Scientist: The target is a cupin from Dactylosporangium: MRRIDATLTDLPNDSRLTGSVSGLHLAPPEDPQLHAYVVSFDAGGRTAWHAHERGQLLICTDGFGYVGTRDGHLIELKSGVSVWTDPGEEHWHGAGPQSTMTHVAVQTETPGSDSVRWLEPVASNPWDVQR

The starting antibody Fv, numbered sequentially along each chain, is: VH: DVQLQESGPSLVKPSQTLSLTCSVTGDSVKRGAWSWIRKFPGNRLEYMGFVGGSGYADYNPSLKSRISITRDTSKNQYYLDLNSVTTEDTATYYCANFFLDYWGQGTLVTVSA VL: DIVLTQSPATLSVTPGNSVSLSCRASQSVNKNLHWYQQKSHESPRLLIKYASKLASGIPSRFSGSGSGTDFTLSINSVETEDFGMYFCQQDYSKPLTFGGGTKLEIK

Folding the sequences together gives this model.
């Protein structure tokens, strides 16, 4: 048993992320199946559309944000809210327009395969269109 | 190691429903997302769609009126149903995982009177 | 739908020579372009994922390059077991689509 004392660091600004996002990989060194991340989004920060072959568990620990799916469904994230996205389901997640948001992401992967299909960036103000 | 195996009829009459089974070993159908692909005579490949562990499915729009992909987690199998087939549906049908890095052997289905 | 156009349709090569196969997308697929080999009576085999990443167990004589709309599969020093069909495939936009294939045959 050991405590993980690592600090969140800024993630590269690429096509997978919009806005300011920082992260930390929590997984211990050598389990190829288990992945866990702490991800913190500044206001308006978000992922691109993406899908996880085995689904993804999101656990909000601080702030306010959303998880959205292609059909326009939104779930609000706030401390203590957990969301499961189904295997193959395209989704995005991030902070709201006026709040930061931090969540843990947990997922498993088939050994030797990819885990995530990354798609296009989410358009501005995704929370305005559906609700 | 993940292995996929197609099974079902090799001959189907026009206007009937083509029904195929994919049996999965080395992984749980409940935990993943699982695809069907077909290869026509002349080497044209077409992605048909997938079904995920919860039963969430998504289909190629060109097939959406005729296709259903379902699963049975107790049998560790998933299924393709293609309604109202014509001779143009003659193809080799493959099951595969979500990222298309594991494929079944394929099964030739001929649609003929 | 994103159309993937492969060229040439057929390529004859003497073993030991090097070849390049082209795949061109009708619109950008970023790096979501994958290459498959299919030999007679076999299932497709993943060679290259995400334009340039060699799949597990694939010989290093295979390599890929490109981004956006123009992609290349290269085979350095073709071996007799390399002949067959080669397909590109995109998973950037629904529906997932395949190229029409390039047949690699031994001269």
């Amino acid at each position: 048993m050991r405590r993980i004392d690592a600090t969140l660091t800024d993630l590269p600004n690429d096509s997978r992320l919009t806005g300011s996002v920082s992260g930390l990989h929590l997984a211990p060194p050598e389990d190829p199946q288990l992945h866990a991340y702490v991800v913190s989004f500044d206001a308006g920060g978000r992922t691109a559309w993406h899908a996880h072959e085995r689904g993804q568990l999101l656990i909000c620990t601080d702030g306010f944000g959303y998880v959205g799916t292609r059909d326009g469904h939104l779930i609000e994230l706030k401390s203590g809210v957990s969301v499961w996205t189904d295997p193959g389901e395209e989704h995005w997640h991030g902070a709201g327009p006026q709040s930061t948001m931090t969540h843990v992401a947990v997922q498993t992967e088939t050994p030797g395969s990819d885990s995530v299909r990354w798609l296009e960036p989410v358009a501005s103000n995704p929370w305005d269109v559906q609700r | 190691d993940v292995q996929l195996q197609e099974s079902g009829p090799s001959l189907v009459k026009p206007s009937q429903t083509l029904s195929l089974t994919c049996s999965v070993t080395g992984d749980s159908v409940k935990r993943g997302a699982w695809s069907w692909i077909r290869k026509f005579p002349g080497n044209r490949l077409e992605y048909m769609g997938f079904v995920g562990g919860s039963g969430y499915a998504d289909y190629n729009p060109s097939l959406k009126s005729r296709i259903s992909i379902t699963r049975d987690t107790s049998k560790n199998q998933y299924y393709l149903d293609l309604n109202s087939v014509t001779t143009e549906d003659t193809a080799t049908y493959y099951c595969a995982n979500f990222f298309l890095d594991y494929w079944g052997q394929g099964t030739l289905v001929t649609v003929s009177a | 739908d994103i159309v993937l156009t492969q060229s040439p349709a057929t390529l004859s090569v003497t073993p030991g020579n090097s070849v390049s196969l082209s795949c061109r997308a009708s619109q950008s697929v970023n790096k979501n372009l994958h290459w498959y080999q299919q030999k007679s009576h076999e299932s497709p085999r993943l060679l290259i994922k995400y334009a340039s990443k060699l799949a597990s167990g694939i010989p290093s004589r295979f390599s890929g390059s490109g981004s956006g709309t123009d992609f290349t599969l290269s085979i350095n020093s073709v071996e007799t077991e390399d002949f067959g069909m080669y397909f590109c495939q995109q998973d950037y936009s629904k529906p997932l689509t395949f190229g029409g294939g390039t047949k690699l045959e031994i001269k």

All structures and binding outcomes here are computed, not measured.

The first round changes G to M at position H:32, F to Y at H:98 and Y to W at L:50, with H: and L: marking the binder's heavy and light chains. H:G32 grazes the target's E53, R54 and P87, H:F98 lies against A51, E53, G88 and R117, and L:Y50 hydrogen-bonds to the V116 backbone. Improvement or regression?

Colleague: A large predicted regression, with no reliable pose. All three residues grow, so crowding is plausible, but no single substitution can be blamed.

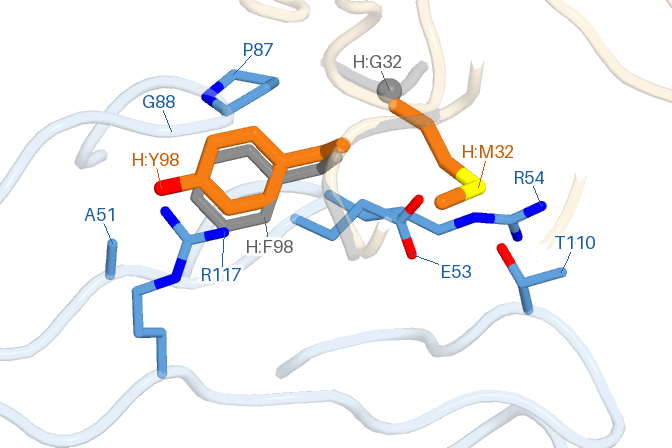
F to Y at H:98 and G to M at H:32 are overlaid on the parent's pose near E53, P87 and R117, with old side chains gray, new ones orange and target residues blue. Each close-up shows one of several predicted models, with close polar atoms joined by dashes; the text counts only contacts that most of the models share.

Scientist: H:F50 rests against G88. Does F to A at position H:50 weaken or strengthen binding?

Colleague: It weakens predicted binding. Alanine makes no stable target contact, and although H:Y56 now reaches G88, the ring's packing is probably missed. H:D58 also comes near the similarly charged E90.

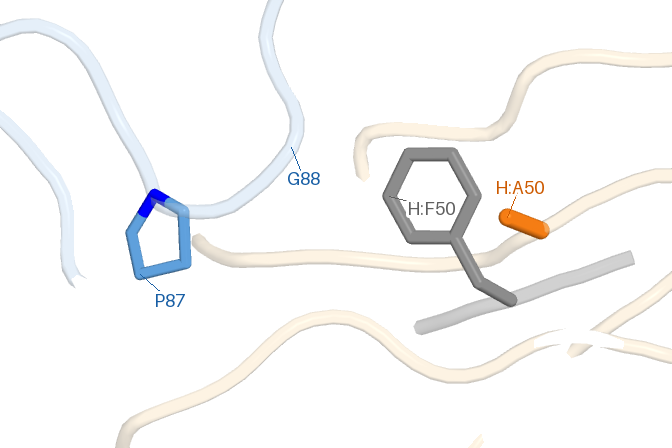
F to A at H:50 is shown beside P87 and G88.

Scientist: Next come Y to F at position L:50, which bonds to V116, and D to L at L:91, which salt-bridges R117. Should I worry about binding?

Colleague: Yes, it is predicted to worsen sharply. L:F50 leans on D114, L:L91 only skims R117, and L:N32 loses its bond to the W118 backbone. Removing polar partners for this strand likely explains the drop.

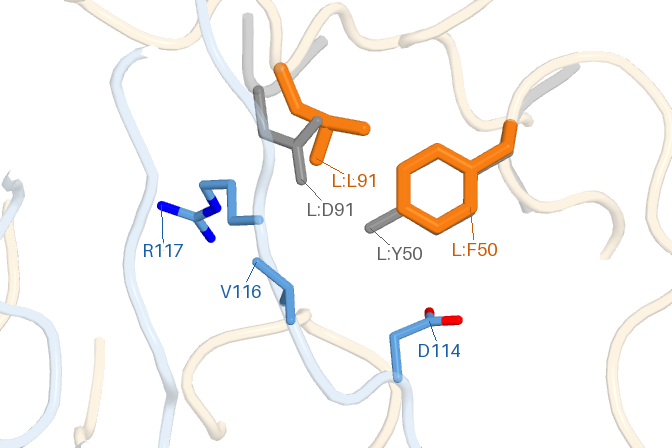
Y to F at L:50 and D to L at L:91 appear with D114, V116 and R117.

Scientist: Take A to V at position H:33, Y to E at H:56 and D to W at L:91. H:A33 shares a backbone hydrogen bond with E53 and touches P87, H:Y56 contacts E89, and L:D91 pairs with R117. Is affinity likely to rise or fall?

Colleague: It is expected to fall steeply, and no dependable pose emerges. Tryptophan cannot replace the salt bridge, and glutamate may repel E89.

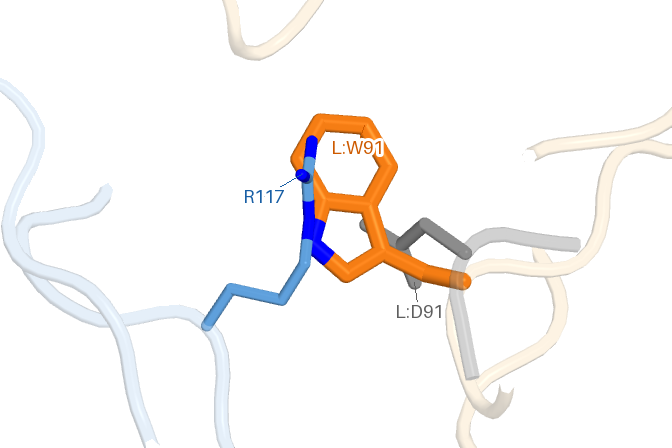
D to W at L:91 is overlaid on the parent's pose beside R117.

Scientist: Give me a call on G to N at position H:52, D to T at L:91 and Y to F at L:92. The originals respectively brush P87, pair with R117, and lie against L119 and E120. Keep, cut or indifferent?

Colleague: Cut; modelled binding is far worse and the pose uncertain. Losing the R117 salt bridge is again a suspect, though accompanying substitutions cloud its role.

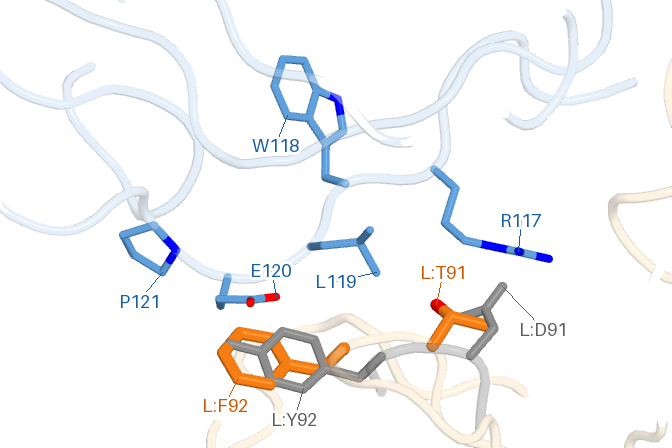
Y to F at L:92 and D to T at L:91 appear with R117 through P121.

Scientist: Is Y to K at position L:50, giving up tyrosine's bond to V116, bad news?

Colleague: No, the prediction is good news, and this becomes the parent sequence. L:K50 forms a salt bridge with D114, so a positive charge probably suits this acidic spot.

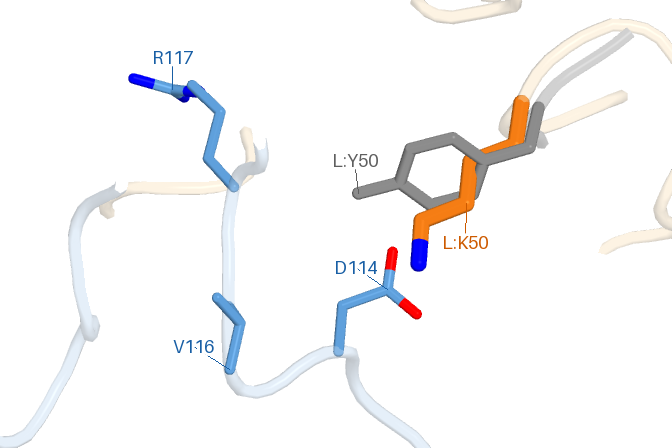
Y to K at L:50 is shown with D114, V116 and R117.

Scientist: Now D to Q at position H:27 and K to L at L:50, which salt-bridge R54 and D114 respectively. Improvement or regression over the parent sequence?

Colleague: A predicted improvement, and both carry forward. H:Q27 only grazes R54 and T110, while L:L50 has no lasting target contact. The contacts don't explain the gain, but neither salt bridge appears essential.

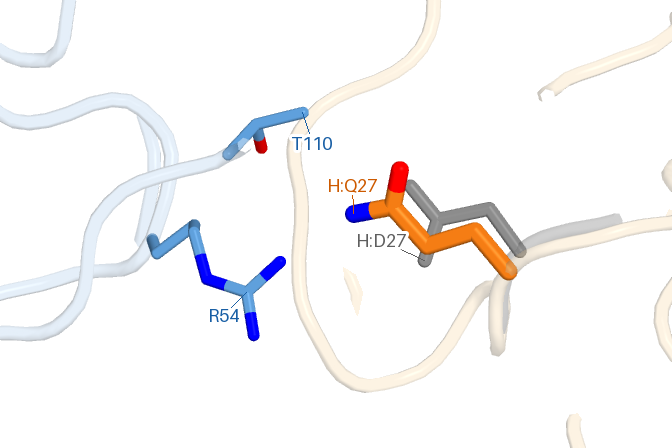
D to Q at H:27 is shown beside R54 and T110.

Scientist: This round has R to S at position H:31, Y to L at H:56 and D to T at H:101. H:R31 touches and backbone-bonds to the likewise positive R54, H:Y56 contacts D86 and E89, and H:D101 hydrogen-bonds to S113. Weaker or stronger?

Colleague: Stronger, by prediction, and all three join the parent sequence. H:S31 hydrogen-bonds to R54, H:L56 sits against G88 and E89, and H:T101 keeps the S113 bond while adding packing. Hydrogen bonds also appear from H:Q27 to T110 and between the H:G53 and P87 backbones. Less repulsion at R54 and a closer fit may both contribute.

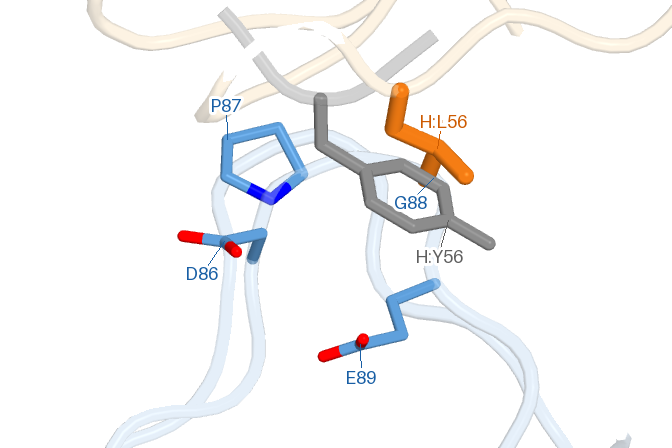
Y to L at H:56 appears with D86 through E89.

Scientist: L:S56 just brushes G112. Should I fear that S to I at position L:56 wrecks binding?

Colleague: No, computed binding holds about steady, and the parent sequence stays. Isoleucine settles against G112, but that contact apparently adds little.

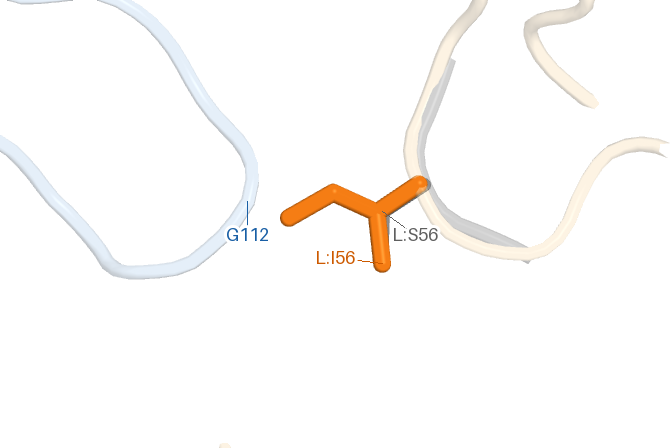
S to I at L:56 is shown beside G112.

Scientist: Assess G to Q at position H:53, S to T at H:54 and L to V at L:50. H:G53 bonds to the P87 backbone, H:S54 hydrogen-bonds to D86, and L:L50 skims D114. Affinity gained or lost?

Colleague: A large loss is predicted. H:Q53 touches D86 and L:V50 still skims D114, but both hydrogen bonds vanish, as do those from H:S31 to R54 and L:K49 to S113. Added bulk may shift the binder's loop out of place.

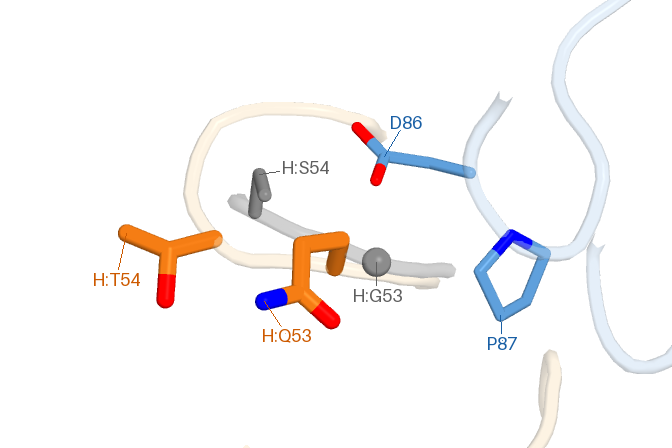
G to Q at H:53 and S to T at H:54 appear with D86 and P87.

Scientist: What about Q to W at position H:27 with K to L at L:49? H:Q27 bonds to T110, while the framework residue L:K49 salt-bridges D114 and bonds to the S113 backbone. Keep or cut?

Colleague: Cut; predicted binding drops sharply. H:W27 rests on R54 and L:L49 on D114, but those polar links are gone, along with the bond from H:T101 to S113. A new salt bridge from L:K53 to D114 apparently cannot compensate.

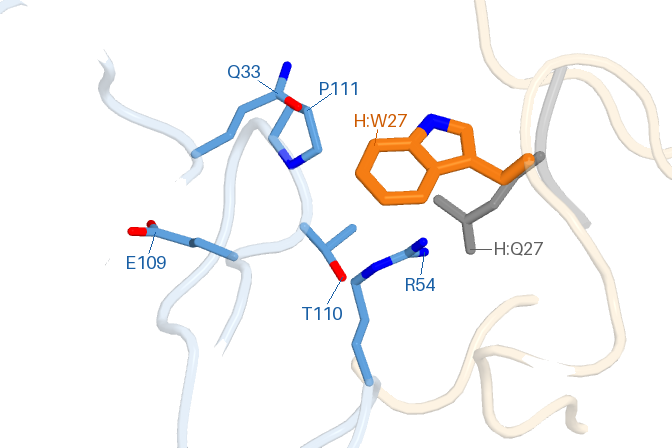
Q to W at H:27 is shown near R54, T110 and P111.

Scientist: Then S to W at position H:31, G to Y at H:53 and Y to V at L:92. The first two originals bond to R54 and P87, and the third lies along L119 and E120. Bad news?

Colleague: Yes, very bad for predicted binding, with no trustworthy pose. Two large rings may not fit where small residues sat, and valine may cover less of the strand.

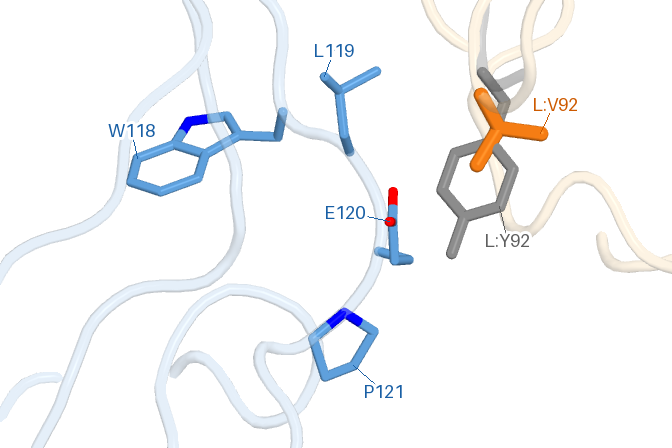
Y to V at L:92 appears with W118 through P121.

Scientist: Consider F to L at position H:98 and N to D at L:30. H:F98 contacts A51, E53, G88 and R117, with backbone bonds to E53 and R117; L:N30 grazes S15. Improvement or regression?

Colleague: Neither; it is predicted to perform on par, so the parent sequence stands. H:L98 retains only the E53 packing and bond, and L:D30 still grazes S15. H:A33 loses its E53 bond, while H:N97 gains packing there. The contacts don't clearly explain this tolerance.

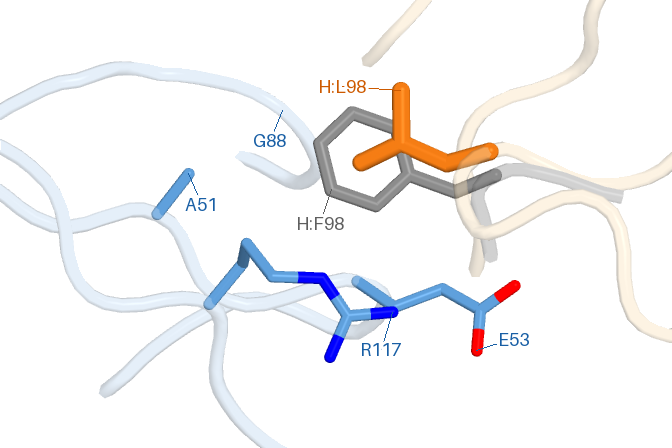
F to L at H:98 is shown with A51, E53, G88 and R117.

Scientist: H:G32 lightly touches E53 and P87, while H:A33 bonds to the former and rests on the latter. Do G to K at position H:32 and A to F at H:33 weaken or strengthen binding?

Colleague: They greatly weaken predicted binding, leaving no convincing pose. The backbones probably approach too closely here for large side chains.

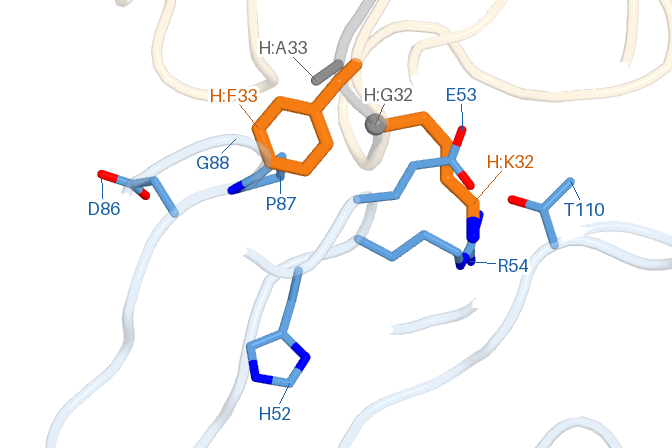
A to F at H:33 and G to K at H:32 are overlaid on the parent's pose near E53, R54 and P87.

Scientist: Which design is best overall?

Colleague: The parent sequence from round eight: VH: DVQLQESGPSLVKPSQTLSLTCSVTGQSVKSGAWSWIRKFPGNRLEYMGFVGGSGLADYNPSLKSRISITRDTSKNQYYLDLNSVTTEDTATYYCANFFLTYWGQGTLVTVSA VL: DIVLTQSPATLSVTPGNSVSLSCRASQSVNKNLHWYQQKSHESPRLLIKLASKLASGIPSRFSGSGSGTDFTLSINSVETEDFGMYFCQQDYSKPLTFGGGTKLEIK

It carries H:Q27, H:S31, H:L56, H:T101 and L:L50, and is predicted to bind far better than the start, with a confidently modelled interface.

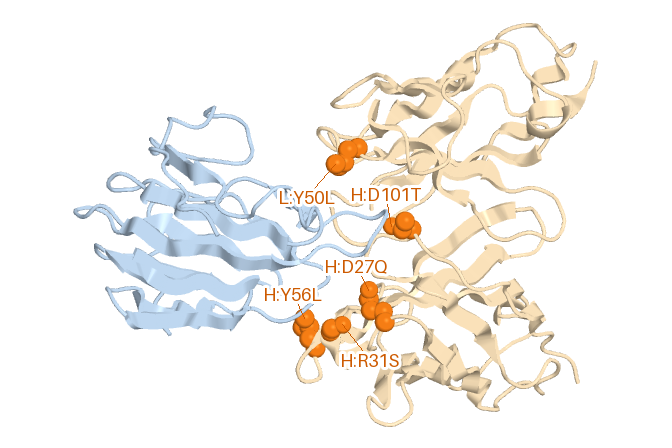
The final complex shows the target in pale blue and the binder in pale orange, with side chains that differ from the start as orange spheres.

Scientist: What does this target want from a binder?

Colleague: The predictions favor aspartate at L:91 facing R117, lysine at L:49 facing D114, and hydrogen-bonding side chains at H:27, H:31, H:54 and H:101 for T110, R54, D86 and S113. Packing comes from H:F50 and H:L56 at G88, H:F98 and H:F99 at E53 and R117, and L:Y92 at L119 and E120, though leucine seems tolerated at H:98.

They also favor keeping H:31 through H:33 and H:52 through H:54 small. They argue against bulk there, trimming H:F50, removing the L:49 or L:91 charges, and placing like charges near R54 or E89. Most of these preferences are inferred from combined substitutions, so each position's share remains uncertain.